# Reading the interface of a minibinder for arsenate reductase

Target, a bacterial arsenate reductase: MTAEPVIIWHNPRCSKSRGALKILEERGVPHEVRLYLENPPSVAEIEDVMAKLGITDPRQMMRKKEPEYRELGLQDADRAQLIRAMAEHPRLIERPILIREDRAIIARPPELAEDFLAA

Starting binder, 65 residues: SEEDERDLKIWMHLHNILNEADEITEYIESEKDMATMLKIFDILIDMHFKYFYALRKRAAERAAQ

The two are predicted to dock like this:
Amino acid sequence: MTAEPVIIWHNPRCSKSRGALKILEERGVPHEVRLYLENPPSVAEIEDVMAKLGITDPRQMMRKKEPEYRELGLQDADRAQLIRAMAEHPRLIERPILIREDRAIIARPPELAEDFLAA
Amino acid sequence: SEEDERDLKIWMHLHNILNEADEITEYIESEKDMATMLKIFDILIDMHFKYFYALRKRAAERAAQ
């Protein structure tokens, strides 16, 4: 049996996301790149990632400065509405997210990938 | 140490430069300018990691003594 790959929810236009991916590549860690802006996660995938992040409040994985956050009234939204909003508007999702087995982190700064890989 | 303090300051400033550069990409419309900016990202990221790994290496060396 081989270890499961690290999945990175990646935005190539984000320096933190590029940095985290570079760490995975330079360490030779098996990984899969999810271009989540092109292939948005489902509600079920977001709930799964929240569990792996150890969070219950979806806002902890959201980009609250995105115009869509205000435009959709998400400051007043409930949990289900927030999760659906991320699935429908993936720019709302904070990046990068590193996922392996039952754990995940938001690697900001990207050096947190080192501690994630060591665990 | 004085070397660690200097390297940490360099790392912090590079981190801040990268944060500002991320903000710039929200306004770039030219594909050529975006490609150039992403190359600049990679250069800054490499330099940023150089100081991070130097600090980490020296910390590990001190712990081993």
């Amino acid at each position: 049996m081989t270890a499961e790959p690290v999945i990175i929810w990646h935005n190539p236009r984000c320096s933190k996301s590029r940095g985290a991916l570079k760490i995975l590549e330079e360490r030779g860690v098996p990984h899969e790149v999810r271009l989540y802006l092109e292939n948005p996660p489902s509600v079920a995938e977001i709930e799964d990632v929240m569990a792996k992040l150890g969070i219950t409040d979806p806002r902890q994985m959201m980009r609250k400065k995105e115009p869509e956050y205000r435009e959709l009234g998400l400051q007043d939204a409930d949990r289900a509405q927030l999760i659906r909003a991320m699935a429908e508007h993936p720019r709302l999702i904070e990046r990068p997210i590193l996922i392996r087995e039952d754990r995940a982190i938001i690697a900001r700064p990207p050096e947190l990938a080192e501690d994630f890989l060591a665990a | 140490s004085e070397e660690d303090e200097r390297d940490l300051k360099i790392w912090m400033h590079l981190h801040n430069i990268l944060n500002e550069a991320d903000e710039i990409t929200e306004y770039i419309e030219s594909e050529k300018d975006m490609a150039t900016m992403l190359k600049i990202f990679d250069i800054l990221i490499d330099m940023h990691f150089k100081y991070f790994y130097a600090l980490r290496k020296r910390a590990a060396e001190r712990a081993a003594q």

The site on the target runs from loop residues P12 to C14 into a helix carrying S15, K16, R18, G19, K22 and I23, a largely basic stretch. Beside it, P109 and P110 lead to the acidic E111, E114 and D115. The binder meets this surface with two helices.

All structures and outcomes here are computed, so a change in binding is a prediction and never a measurement. Each round applies its substitutions to the baseline, the best design up to that point.

## The second helix and its neighbours

Problem 1. What happens when the binder's second helix takes E31→P and L38→E together?

Solution. The variant ranks far worse. Binder E31 had a salt bridge to target R13, and L38 rested against target R18. Proline keeps no stable contact, E38 pairs with R13 instead, and the binder sits in a different pose. The new salt bridge apparently does not compensate, though either substitution could be responsible.

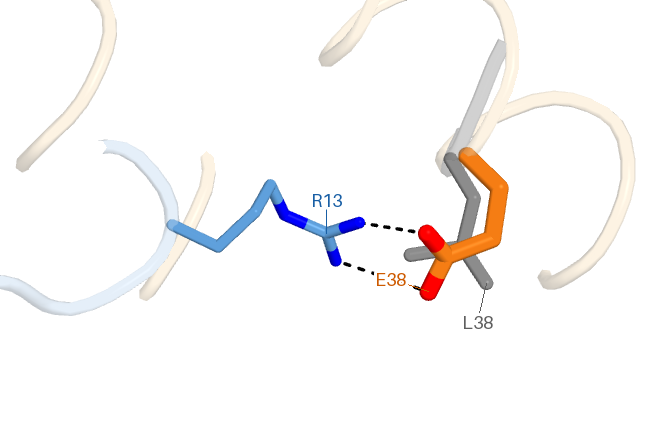
L38→E near target R13, with the old binder laid onto the new pose; in close-ups the old side chain is gray, the new one orange and target residues blue. Here and below, any dashes link polar atoms that lie close in one sampled model; only those that persist from model to model count as bonds in the text.

Problem 2. How does the binder fare with D22→S in its first helix and F52→L in its second?

Solution. It comes out far behind in the prediction, with no reliable placement on the target. Binder D22 had nestled against target S15, hydrogen-bonding to its side chain and backbone, and formed a salt bridge with target K16. F52 lay against target E111. Serine lacks aspartate's charge and reach, a plausible cause, but leucine may contribute.

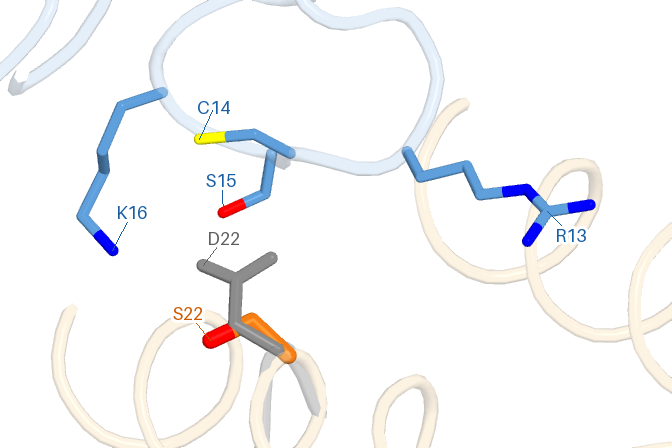
D22→S beside target R13 to K16, with the variant laid onto the baseline pose.

Problem 3. What follows from adding charges with W11→K in the first helix and I45→E in the second?

Solution. The calculation strongly disfavors the pair. Binder W11 had leaned on target E111 and hydrogen-bonded to it, while I45 covered target S15, R18 and G19. Now K11 forms a salt bridge with E111, E45 pairs with R18 and K22, and further bridges appear elsewhere. Exposed charge pairs compete with water, so they may be poor payment for lost hydrophobic packing.

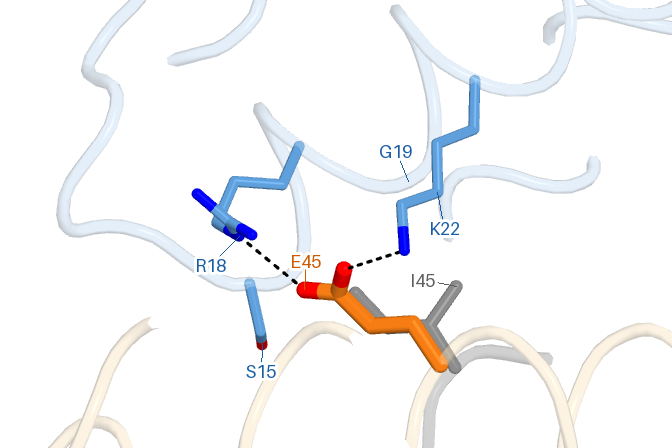
I45→E with target S15, R18, G19 and K22.

Problem 4. What about the opposite charge, I45→R, on its own?

Solution. This is predicted to bind much more weakly. Arginine reaches target G19 and K22, but gives up isoleucine's fit against S15 and R18 and brings positive charge close to R18 and K22. Repulsion and poorer packing probably both count.

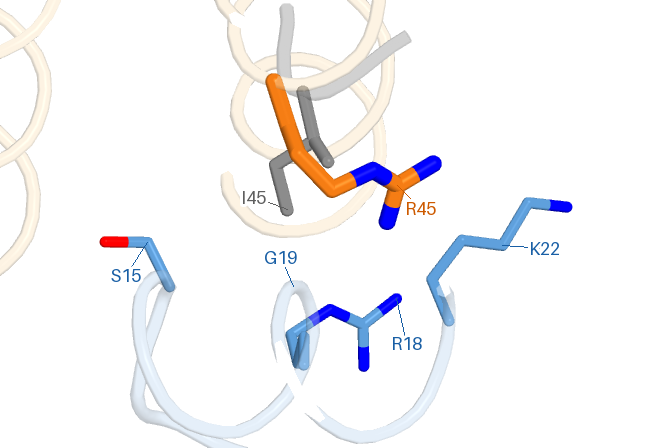
I45→R with target S15, R18, G19 and K22.

Problem 5. How do L38→W and F52→K, far apart along the second helix, affect the design?

Solution. The result ranks much worse, and the binder's position becomes uncertain. Its L38 had touched target R18, and its F52 target E111. Tryptophan may be too bulky, or lysine a poor stand-in for the ring, but there is no dependable structure to judge from.

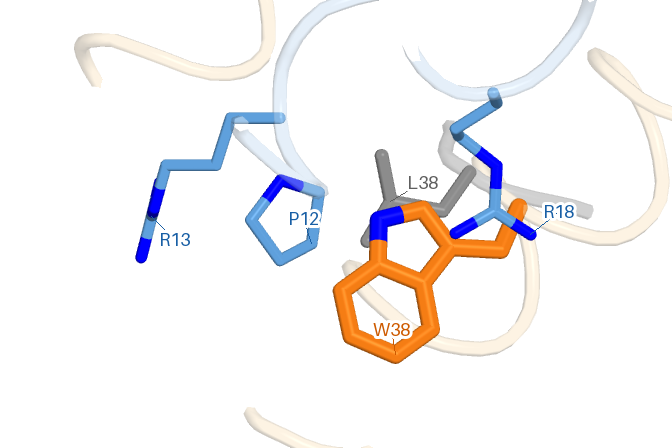
L38→W with target P12, R13 and R18.

Problem 6. What does removing one carbon, through I45→V, do?

Solution. Valine comes out behind in the prediction, though less severely than arginine. It only grazes target S15 and G19, where isoleucine fitted against both and against R18. Glycine has no side chain, so the binder probably needs a nonpolar group long enough to fill the space above it.

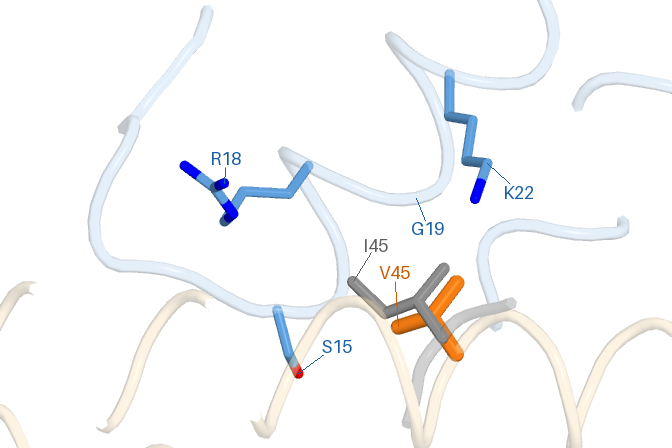
I45→V with target S15, R18, G19 and K22.

Problem 7. One turn earlier on the same helix, how does F41→I fare?

Solution. It ranks better, and I41 enters the baseline. Binder F41 touched target S15 and R18, whereas isoleucine keeps only S15. The hydrogen bond from binder H48 to target E111 also disappears. These losses do not explain the gain; perhaps the smaller side chain sits more comfortably.

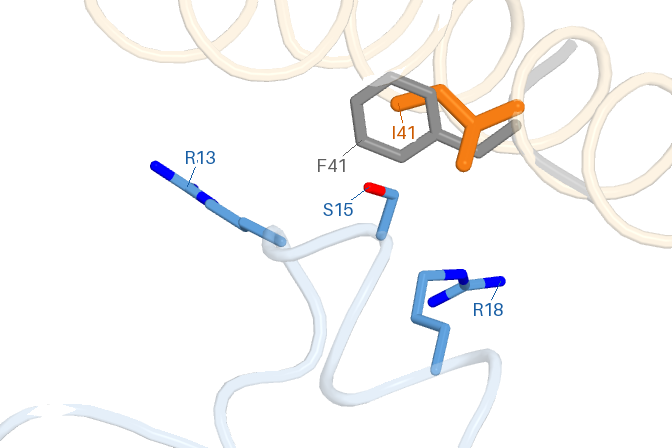
F41→I with target R13, S15 and R18.

## The first helix

Problem 8. What is the effect of E26→F, toward the end of the binder's first helix?

Solution. The variant is predicted to bind more weakly. Binder E26 only brushed target R95, and phenylalanine finds no lasting partner. The contacts say little here, although an unpartnered hydrophobic ring may suit this edge less well than a charge.

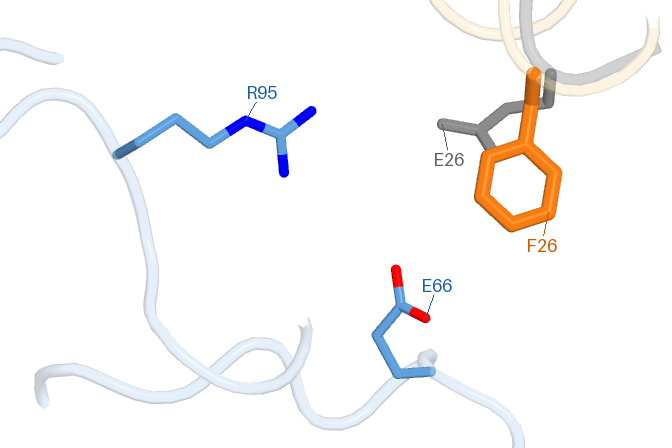
Binder E26→F with target E66 and R95.

Problem 9. And L18→N, a polar side chain of similar size in the same helix?

Solution. The calculation disfavors it. Both residues lie against target S15, and binder H48 even regains its hydrogen bond to target E111. A likely explanation is that burying asparagine's amide without a partner costs more than burying leucine.

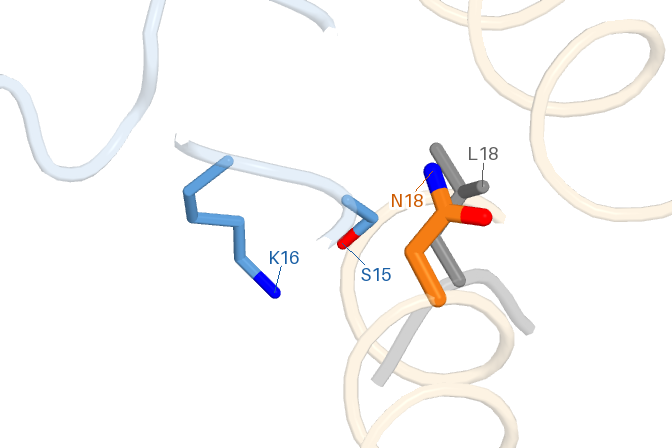
L18→N with target S15 and K16.

## Around the target's prolines and glutamates

Problem 10. What happens when two rings on the second helix become methionines, with F49→M and F52→M?

Solution. The ranking is about the same, so the baseline stands. Binder F49 spanned target G19, K22, I23, P110 and E111, while M49 keeps only K22. M52 still meets E111, but binder W11 loses its hydrogen bond there. The contacts do not explain why so much can be given up at no evident cost.

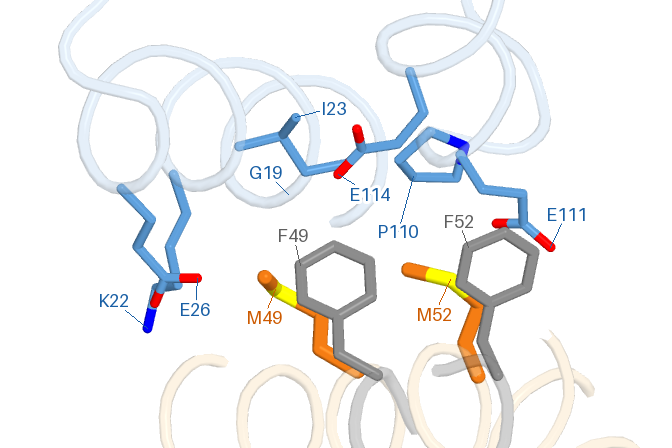
F49→M and F52→M with target G19, K22, I23, P110, E111 and E114.

Problem 11. How does the design respond to a pair of tyrosines, L38→Y and F52→Y?

Solution. It falls far behind in the prediction. Binder Y38 lies against target R13, where leucine had met R18, and binder M34 loses its own contact with R13. Y52 stays on target E111. The rearrangement suggests trouble at position 38, although the added hydroxyl at 52 cannot be cleared.

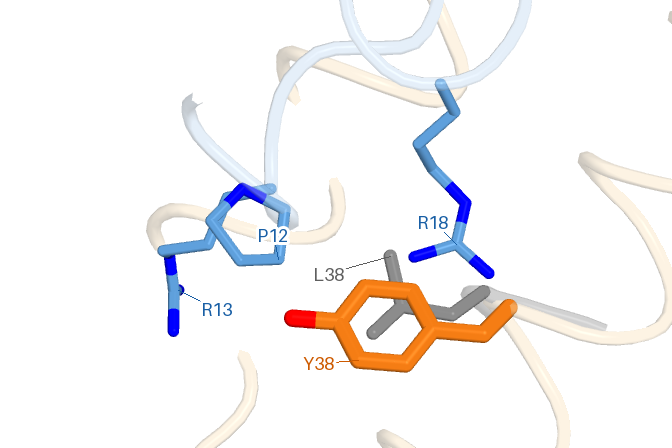
L38→Y with target P12, R13 and R18.

Problem 12. What comes of H48→K together with F52→M, one helical turn apart?

Solution. The pair is predicted to bind more tightly, and both join the baseline. Binder H48 was only just in reach of target E111, whereas the longer, positively charged lysine forms a salt bridge with it. M52 keeps the ring's contact with E111. The bridge is the likelier source of the gain, but this round does not isolate it.

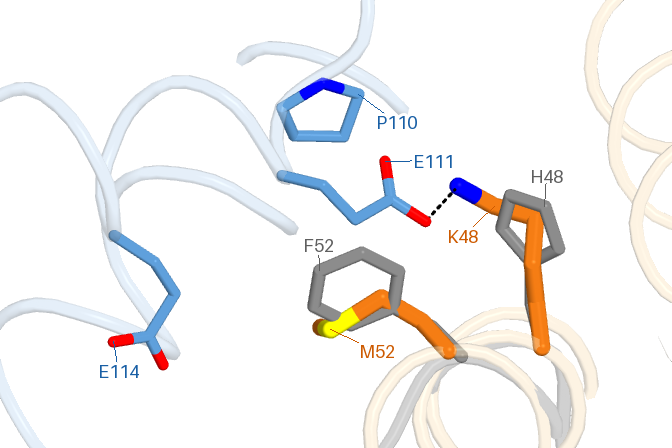
H48→K and F52→M with target P110, E111 and E114.

Problem 13. What does H15→Y do in the first helix?

Solution. The prediction is essentially unchanged, and histidine stays. Binder H15 skimmed target K16 and P109, and tyrosine settles against both. The extra contact may simply offset the cost of accommodating a larger ring.

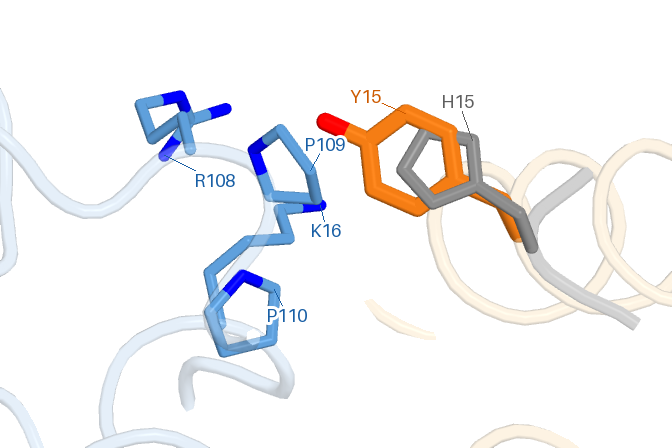
H15→Y with target K16, R108, P109 and P110.

## Both helices across the site

Problem 14. How do L18→T and D22→N, neighbours on the first helix, fare together?

Solution. They rank far worse, and no trustworthy pose emerges. Binder L18 and D22 both sat against target S15. Asparagine can still hydrogen-bond, but cannot reproduce aspartate's salt bridge to target K16, and threonine offers less nonpolar surface than leucine. Either loss could matter.

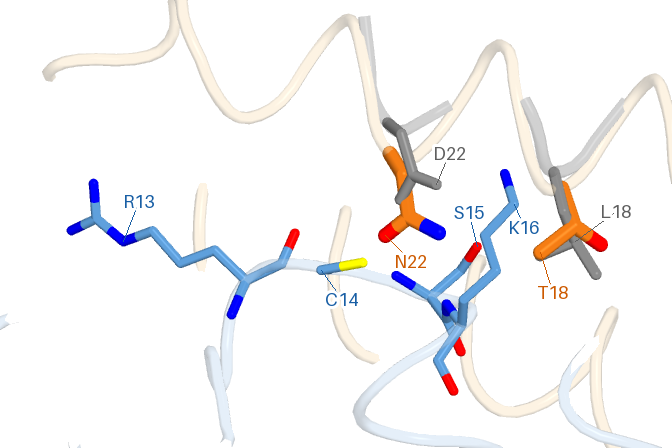
L18→T and D22→N beside target R13 to K16, with the variant laid onto the baseline pose.

Problem 15. What about D22→Y in the first helix with Y53→M in the second?

Solution. The calculation heavily disfavors this variant and cannot place it with confidence. Binder D22 had engaged target S15 and K16, while Y53 lay along target E114 and hydrogen-bonded to it. The substitutions remove a charge at one end of the interface and a hydroxyl at the other, and their effects cannot be separated.

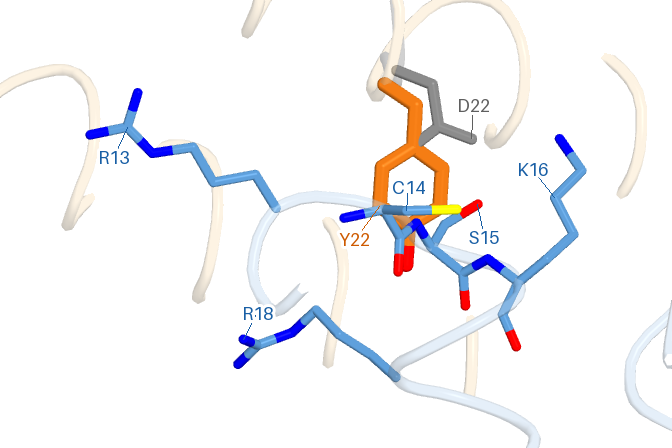
D22→Y beside target R13 to K16 and R18, with the variant laid onto the baseline pose.

Problem 16. What follows from adjacent methionines, K48→M and F49→M?

Solution. Predicted binding is much weaker. Binder M48 loses the salt bridge to target E111 and just grazes P110. M49 retains target K22 and I23 but lets go of G19, P110 and E111. This design differs from the tolerated variant of round 10 only at position 48, which suggests that methionine is a poor choice there.

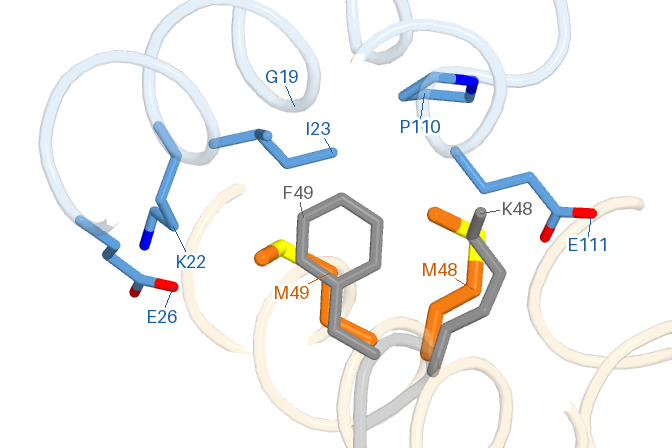
K48→M and F49→M with target G19, K22, I23, P110 and E111.

Problem 17. How does the binder take D22→L in the first helix and L38→I in the second?

Solution. It ranks much worse, with its docking left in doubt. Leucine cannot supply D22's polar bonds to target S15 and K16, and isoleucine reshapes the side chain that met target R18. Every replacement of binder D22 has left the pose uncertain, which points to the aspartate, although each came with another substitution.

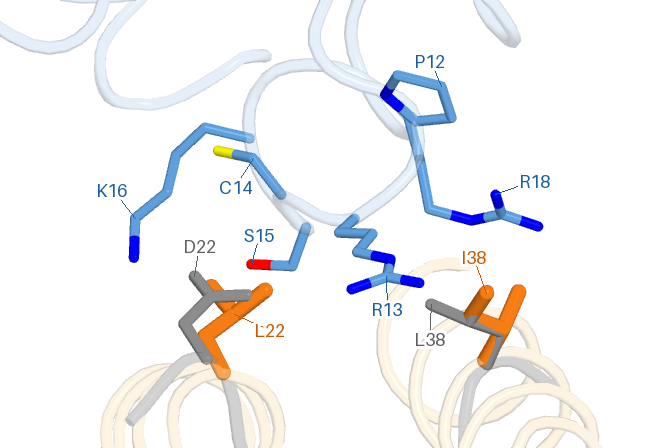
D22→L and L38→I with target P12 to K16 and R18, with the variant laid onto the baseline pose.

Problem 18. What happens with T25→V in the first helix and M52→F, which restores the original ring?

Solution. This pair comes out ahead in the prediction and is carried forward. Binder V25, like threonine, makes only glancing contact with target R13. F52 lies across target E111 and E114, where methionine reached only E111. Broader packing may explain the gain, but valine could contribute.

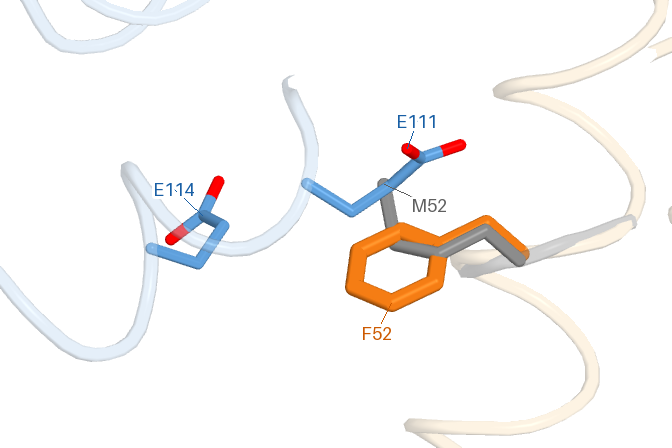
M52→F with target E111 and E114.

Problem 19. What does enlarging a second-helix ring with F49→W do?

Solution. Tryptophan is predicted to bind far more weakly. It keeps target I23 and E111 and reaches E114, but loses phenylalanine's contacts with G19, K22 and P110. The larger ring probably cannot fit the space that accepts phenylalanine and, in round 10, flexible methionine.

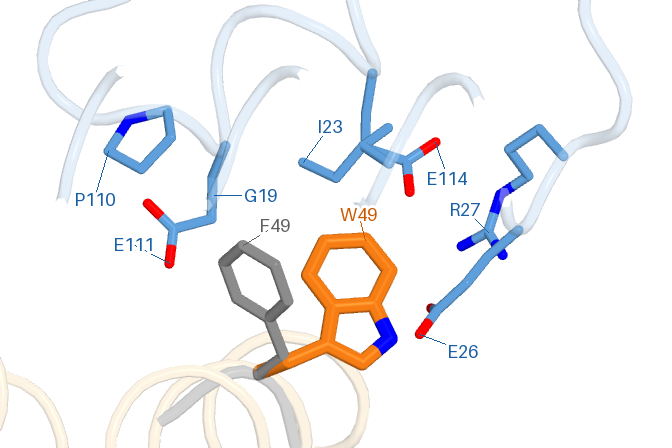
F49→W with target G19, I23, P110, E111 and E114.

## What the target asks of a binder

The best design comes from round 18 and carries T25→V, F41→I and H48→K. It ranks far better than the start, and its interface is predicted with confidence.

Its sequence: SEEDERDLKIWMHLHNILNEADEIVEYIESEKDMATMLKIIDILIDMKFKYFYALRKRAAERAAQ

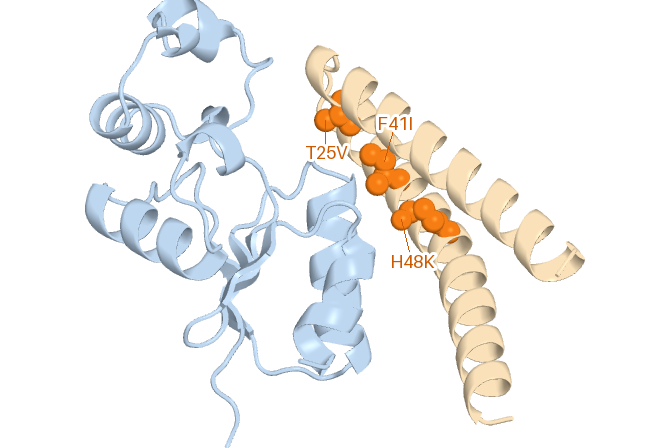
The final complex, with the target pale blue, the binder pale orange and side chains that differ from the start as orange spheres.

Around target S15, R18 and G19, the predictions favor well-fitted aliphatic side chains: binder L18, L38, I41 and I45. Single substitutions support leucine over asparagine at 18, isoleucine over phenylalanine at 41, and isoleucine over valine or arginine at 45. Binder D22 appears to anchor this region through target S15 and K16, and D42 and D46 meet target R18 and K22 with complementary charges.

On the acidic side, the favored design places binder K48 against target E111 and R56 against D115. Binder F49 bridges the two parts of the site, while W11, F52 and Y53 lay rings over target E111 and E114. Some of these contacts, including those of D42, D46 and R56, were never varied.

The predictions argue against charge at binder position 45, tryptophan at 49 and phenylalanine at 26. With less certainty, because the changes came in pairs, they also discourage replacing D22 or L38. They favor a salt bridge that adds to the existing packing over one that takes its place.